Side-chain replacements in a nanobody against histone H1

The target was a protein from Actinomycetota annotated as histone H1, possibly just one domain of it. The binding site spanned two helices and the loop connecting them, and the binder was a 123-residue nanobody (VHH). Nothing was measured experimentally; all structures and binding effects are computational predictions.

Target sequence: MTGRADEIVERLSVISDEIADLAIDSIREALRSGATARPAAEKRLTQARRAVEKAVDLLRGVEDEAANNG

Starting nanobody: QVQLVESGGGLAQAGGSLRLSCAASGRITSDYLMAWFRQPPGKEREFVAAGLWGGPAKYYADSVKGRFTISRDNAKNTVYLQMNSLKPEDTAVYYCAAVDLGNDDADPLFTYWGQGTQVTVSS

Numbering runs sequentially along each chain, with no antibody scheme. On the target, the first helix presented Ile24, Ile27, Arg28 and Leu31, the loop Thr36 and Arg38, and the second helix Lys43, Gln47, Arg49 and Arg50. Each mutant was made from, and compared with, the best design so far, called the incumbent. Replaced residues always belong to the binder, and their contact partners to the target.

1. S30V+Y59L+P108D altered all three CDRs. Ser30 had grazed Glu53, Tyr59 had rested against Arg28, and Pro108 against Thr36. The mutant was predicted to be affinity-enhancing and became the incumbent. Val30 had no lasting partner, Asp108 only brushed the target loop, and Leu59 reached Ile24 and Ile27 as well as Arg28. Binder Ala106 and Asp107 gained backbone hydrogen bonds to Arg38, and Asp107 a salt bridge to Lys43. Better seating of CDR3 may have helped, but no single replacement could be credited.

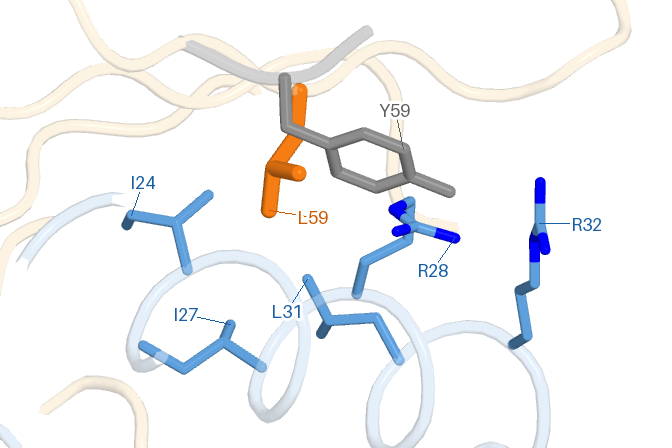
Y59L with target Ile24, Ile27, Arg28 and Leu31; the old side chain is gray, the new one orange and the target's residues blue. In every panel, a dashed line is a polar contact in that particular model; only those that persist from model to model count as bonds in the text.

2. L101F+D107S+L109D changed three CDR3 residues. Leu101 had touched Ile27 and Arg38, Asp107 had bonded to Arg38 and Lys43, and Leu109 had nestled among Ile27, Leu31, Thr36 and Arg38. Against the incumbent, predicted binding was far weaker. The mutant could not be placed reliably on the target. Putting a charge into the hydrophobic niche at position 109 was a plausible cause, though it was not tested alone.

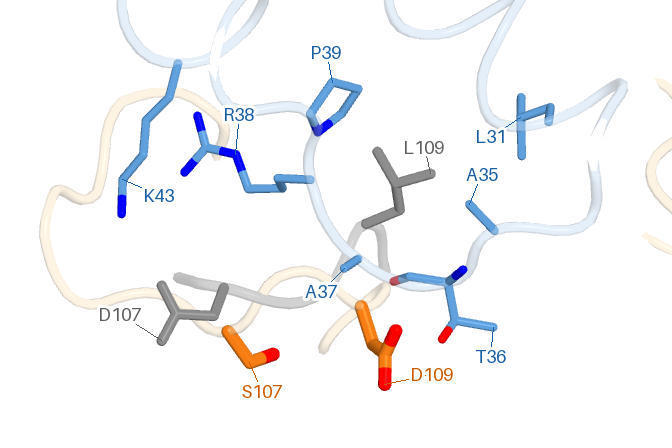
L109D and D107S, overlaid on the earlier pose, with target Leu31, Thr36, Arg38 and Lys43.

3. A106P replaced a CDR3 alanine whose backbone had hydrogen-bonded to Arg38. In predicted binding, this mutant was severely impaired. Pro106 only skimmed Arg38 and Lys43, and binder Leu109 lost its side-chain contact with Thr36. Proline lacks an amide hydrogen and restricts the backbone, so it probably disturbed the shape with which CDR3 met the target loop.

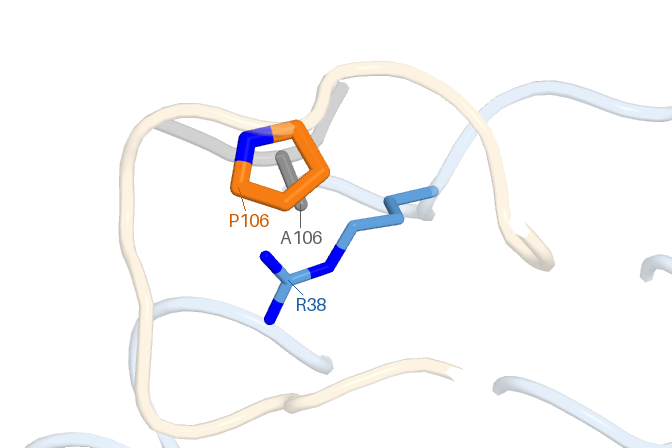
A106P beside target Arg38.

4. D108N removed the charge from a CDR3 residue that had lightly touched Thr36, Ala37 and Arg38. It was expected to leave the binder about as potent as the incumbent, which stayed. Asn108 made the same faint contacts, suggesting that the charge at this peripheral position mattered little.

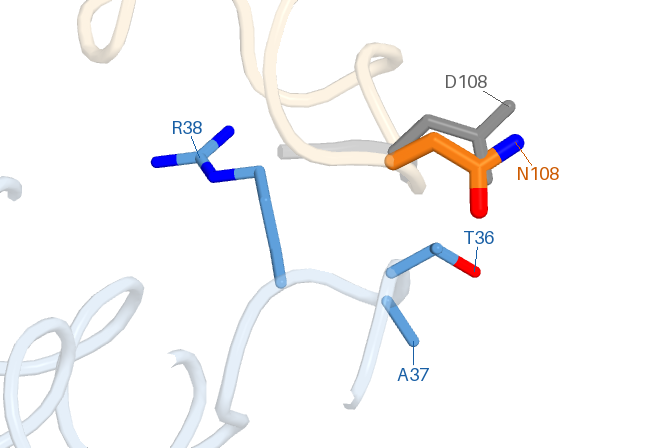
D108N near target Thr36, Ala37 and Arg38.

5. L59F enlarged the CDR2 leucine that had lain against Ile24, Ile27 and Arg28. The prediction was no real gain or loss, so Leu59 remained. Phe59 kept those partners and added Leu31, which binder Phe110 also engaged. There was evidently room for a ring, but more hydrophobic contact brought no advantage.

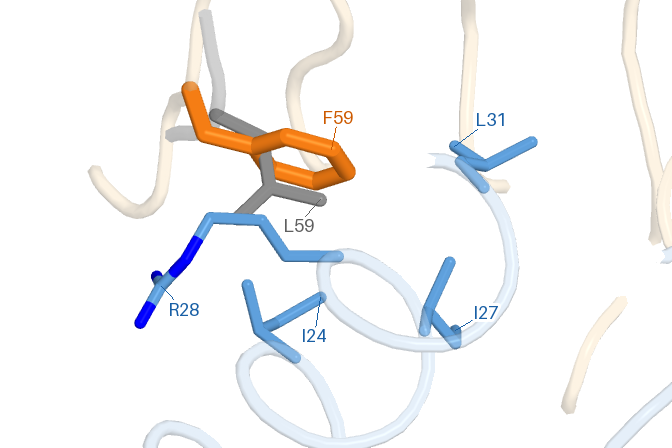
L59F with target Ile24, Ile27, Arg28 and Leu31.

6. G102R put a long, positive side chain on a CDR3 glycine that had just reached Thr46 and Arg50. The mutant was predicted to be strongly affinity-lowering. Arg102 formed a salt bridge with Glu53 but sat close to the like-charged Arg50, and binder Asp31 lost its hold on Arg50. Repulsion and crowding probably outweighed the new ion pairs, which included one from binder Asp104 to Arg50.

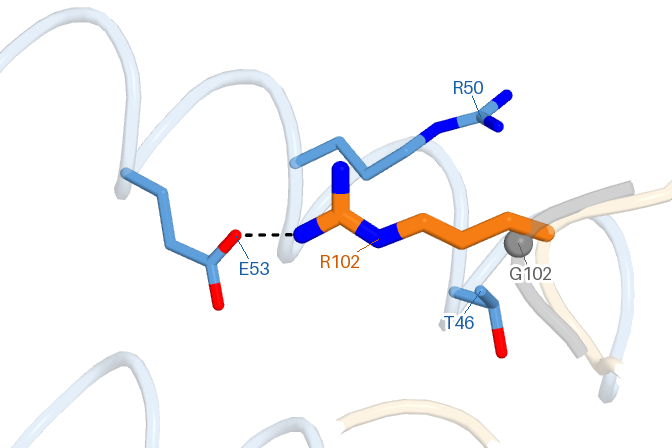
G102R near target Thr46, Arg50 and Glu53.

7. L59D placed an acid where CDR2 Leu59 had contacted Ile24, Ile27 and Arg28. Modelled binding was stronger than the incumbent's, and the replacement was carried forward. Asp59 gave up Ile27, still touched Ile24 and formed a salt bridge with Arg28, despite the like-charged Asp25 nearby. Binder Leu33 gained contact with Ile24, and binder Leu52 with Arg49. Since Phe had offered nothing over Leu, pairing with the arginine seemed more valuable here than hydrophobic bulk.

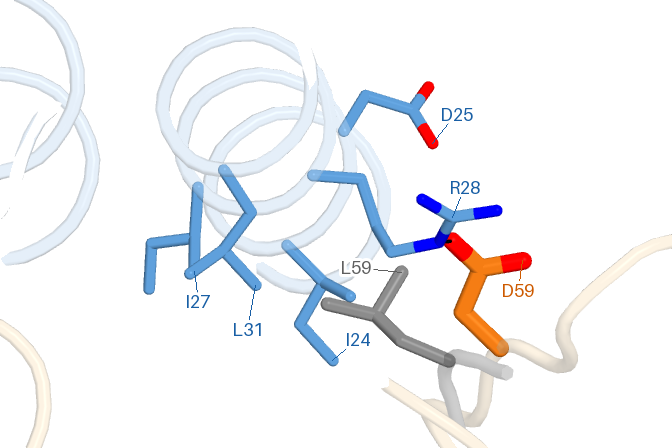
L59D with target Ile24, Asp25, Ile27 and Arg28.

8. L52M+D59F+A106P combined two CDR2 replacements with one in CDR3. Leu52 had leaned on Arg49, Asp59 had paired with Arg28, and Ala106 had bonded to Arg38. Binding was predicted to be greatly impaired. Met52 shifted to Ile24, Phe59 covered Ile24, Arg28 and Leu31 without a salt bridge, and Pro106 lost the hydrogen bond. The proline had been damaging alone and might have sufficed, although the other replacements could have contributed.

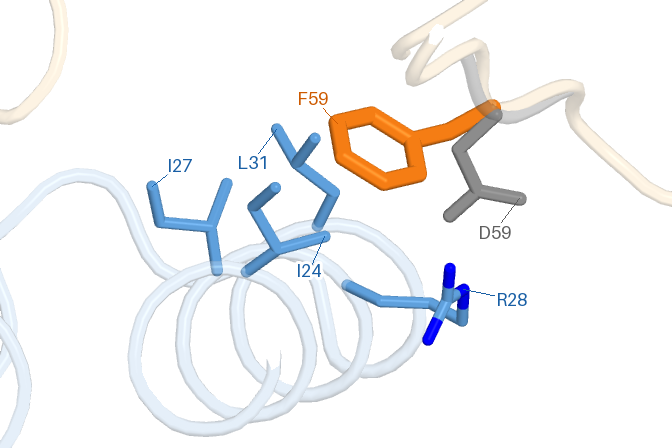
D59F with target Ile24, Ile27, Arg28 and Leu31, the old binder overlaid on the new pose.

9. N103H replaced a CDR3 asparagine that had hydrogen-bonded to Arg38 through its backbone. The binder was expected to be far less potent than the incumbent. His103 kept that bond, and the only new feature was binder Lys65 approaching the like-charged Arg28. The contacts did not explain so large a drop.

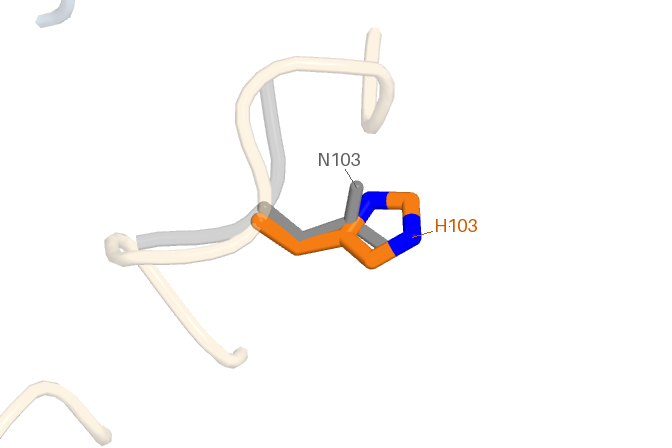
N103H, with no target residue close enough to be drawn.

10. D104R reversed the charge of a CDR3 residue that had made glancing contact with Lys43 and Gln47. No gain and no loss were predicted, and the incumbent stood. Arg104 formed a backbone hydrogen bond to Lys43. Such a bond needs no particular side chain, which may be why either charge was accepted.

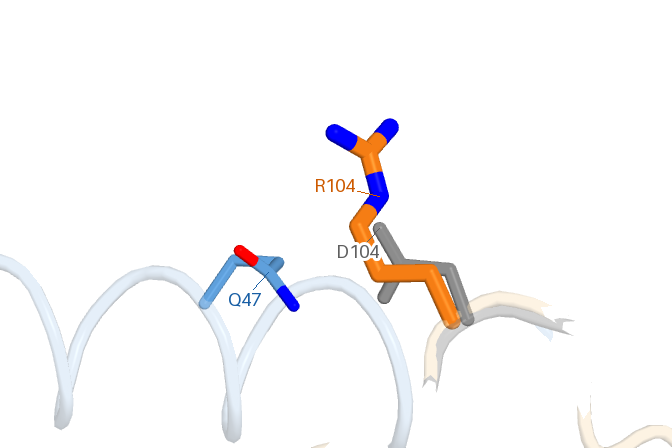
D104R near target Gln47.

11. D31G+D104T+A106V spanned CDR1 and CDR3. Asp31 had formed salt bridges with Arg49 and Arg50, Asp104 had brushed Lys43 and Gln47, and Ala106 had bonded to Arg38. The mutant was computed to be sharply affinity-lowering. Thr104 engaged Lys43 and Gln47, and Val106 kept the backbone bond, but Gly31 had no stable contact. The lost salt bridges were the most visible cost, though the three effects could not be separated.

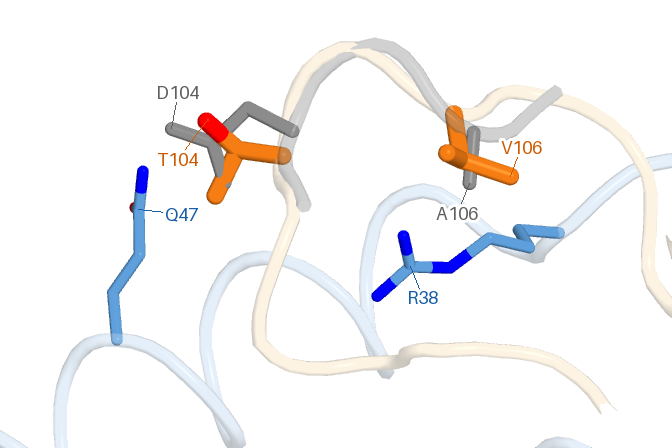
D104T and A106V with target Arg38 and Gln47.

12. L109Y introduced a large, polar ring in CDR3, where Leu109 had fitted among Ile27, Leu31, Thr36, Ala37 and Arg38 and shared a backbone hydrogen bond with Thr36. Relative to the incumbent, predicted binding was much weaker. No trustworthy bound arrangement emerged. The niche was probably too confined for tyrosine and poorly suited to its hydroxyl.

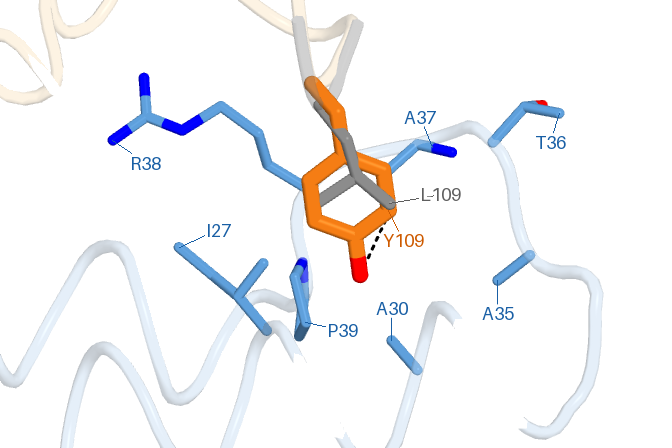
L109Y with target Ile27, Ala30 and loop residues Ala35 to Pro39.

13. L109V shortened the same leucine in its niche between the target's first helix and loop. Predicted binding was essentially unchanged, and Leu109 stayed. Val109 lost Ile27 and Arg38 but retained Leu31, Thr36, Ala37 and the backbone bond. A smaller aliphatic residue apparently supplied the contacts that mattered.

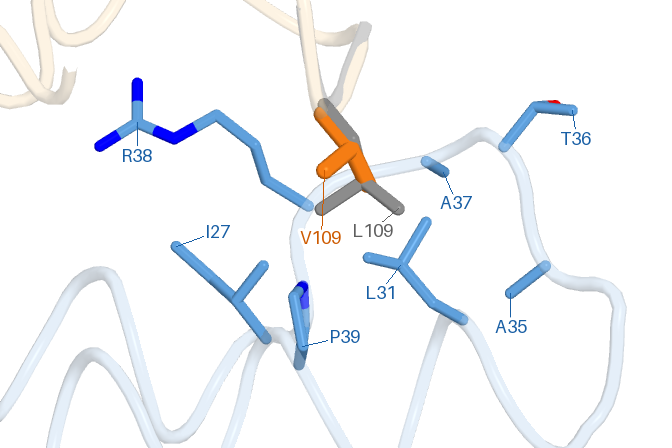
L109V with target Ile27, Leu31 and loop residues Ala35 to Pro39.

14. L109F tried a ring without a hydroxyl in place of that leucine, again facing Ile27, Leu31 and the target loop. It was expected to make the binder less potent than the incumbent. Phe109 touched more residues, adding Ala30, Ala35 and Pro39, but its backbone bond to Thr36 was gone. Together with the tyrosine and valine results, this suggested that excess bulk pushed the two backbones out of register.

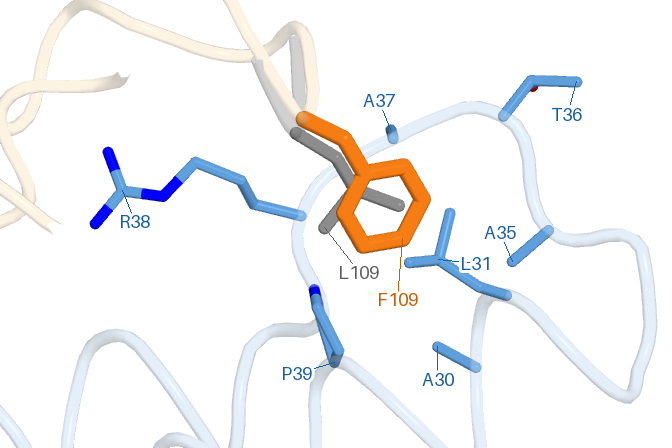
L109F with target Ala30, Leu31 and loop residues Ala35 to Pro39.

15. D100V+D104H+F110L changed three CDR3 residues with only marginal contacts: Asp100 to Arg38, Asp104 to Lys43 and Gln47, and Phe110 to Leu31. This mutant was dropped, with far worse predicted binding. Val100 and Leu110 held no consistent partner, while His104 bonded to Arg38 through its backbone. Binder Leu101 lost its bond to Arg38, and binder Phe47 its contact with Leu31. The replaced residues may have supported the shape of CDR3, but none could be singled out.

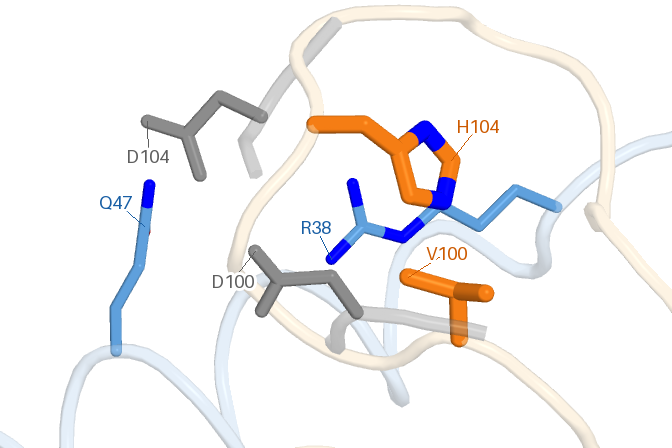
D104H and D100V with target Arg38 and Gln47.

16. D31Y replaced the CDR1 aspartate that had paired with Arg49 and Arg50. The prediction classed it as affinity-lowering. Tyr31 lay against both arginines but could not form salt bridges. As with the glycine-containing mutant, the result suggested that this basic patch preferred a carboxylate.

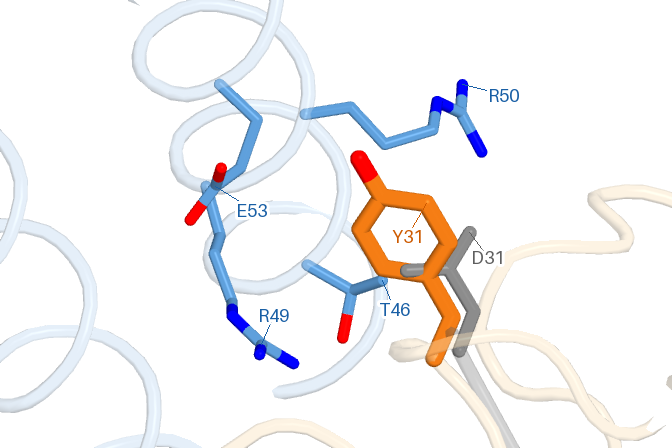
D31Y with target Thr46, Arg49, Arg50 and Glu53.

17. L33Y+L101E+D107F altered CDR1 and CDR3. Leu33 had covered Ile24 and Ile27, Leu101 had touched Ile27 and bonded to Arg38, and Asp107 had also bonded to Arg38. Compared with the incumbent, computed binding was far weaker. The complex could not be modelled with confidence. Crowding by the new rings, or repulsion between Glu101 and target Glu42, were possible but unresolved causes.

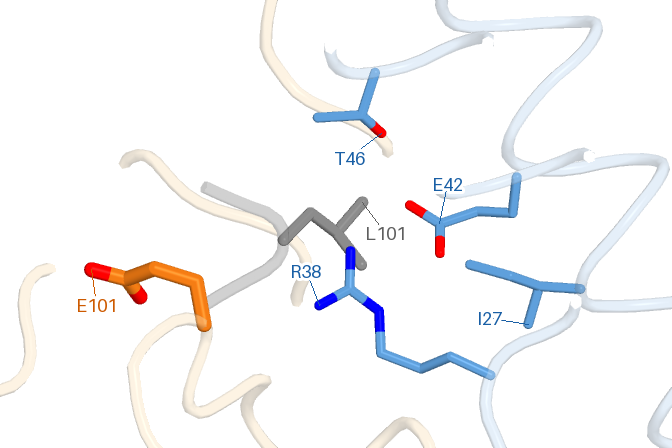
L101E, overlaid on the earlier pose, with target Ile27, Arg38, Glu42 and Thr46.

18. L101Q put a neutral amide in CDR3, where Leu101 had rested on Ile27 and bonded to Arg38 through its backbone. Predicted binding was improved, and the mutant became the incumbent. Gln101 kept the backbone bond, left Ile27 for Arg38, Glu42 and Thr46, and added a hydrogen bond to Glu42. Binder Asp104 also regained a bond to Gln47. Glutamine probably suited this polar corner because it could donate a hydrogen bond without bringing a charge.

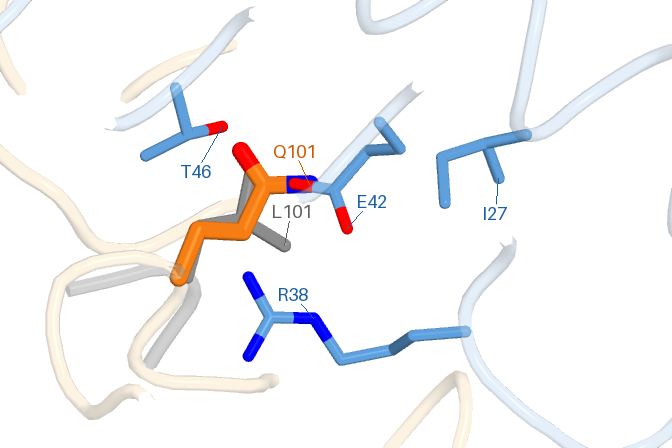
L101Q with target Ile27, Arg38, Glu42 and Thr46.

19. D107Q neutralized the CDR3 aspartate that had formed a salt bridge with Lys43 and a backbone bond with Arg38. Expected potency was about equal to the incumbent's, so Asp107 remained. Gln107 kept the backbone bond and lost the salt bridge, which therefore seemed dispensable. Binder Ala106 also lost its bond to Arg38, suggesting that proline there had cost more than one hydrogen bond.

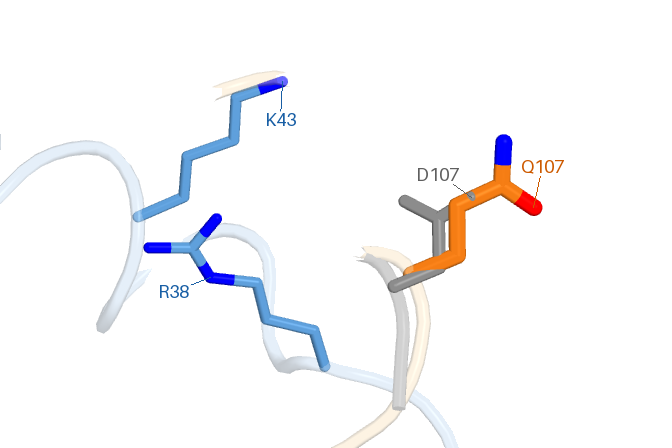
D107Q with target Arg38 and Lys43.

The best design overall was mutant 18, carrying S30V+Y59D+L101Q+P108D. It was predicted to bind far better than the starting nanobody, and its interface was modelled with confidence.

Final nanobody: QVQLVESGGGLAQAGGSLRLSCAASGRITVDYLMAWFRQPPGKEREFVAAGLWGGPAKDYADSVKGRFTISRDNAKNTVYLQMNSLKPEDTAVYYCAAVDQGNDDADDLFTYWGQGTQVTVSS

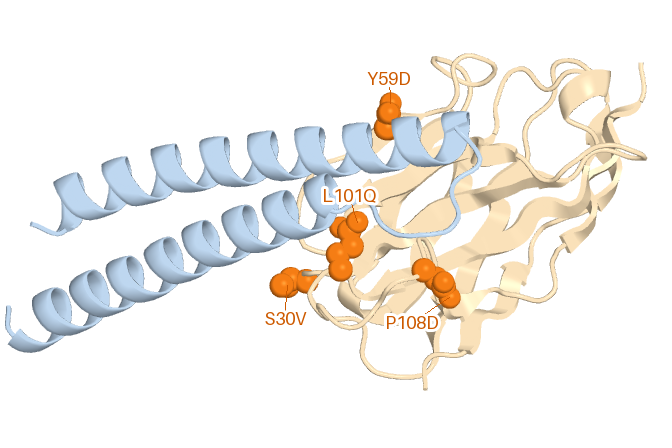
The final complex, with the target pale blue, the binder pale orange and the side chains that differ from the start as orange spheres.

Against this target, the predictions favored a hydrophobic center flanked by matched polar contacts. Binder Leu33, Phe37, Phe47, Leu109 and Phe110 covered the patch formed by target Ile24, Ile27 and Leu31. Position 109 called for a modest aliphatic side chain, Leu or Val, that preserved the backbone bond to Thr36. Around this center, the preferred binder residues were Asp31 facing Arg49 and Arg50, Asp59 facing Arg28, and Gln101 facing Glu42.

The predictions also favored a CDR3 whose backbone could hydrogen-bond to target Arg38, through binder positions 101, 103, 106 and 107. Positions 104, 107 and 108 each tolerated a change of charge. The replacements to avoid were proline at 106, arginine at 102, histidine at 103, aromatic rings at 109 and loss of the acid at 31. Touching more target residues did not in itself improve predicted binding.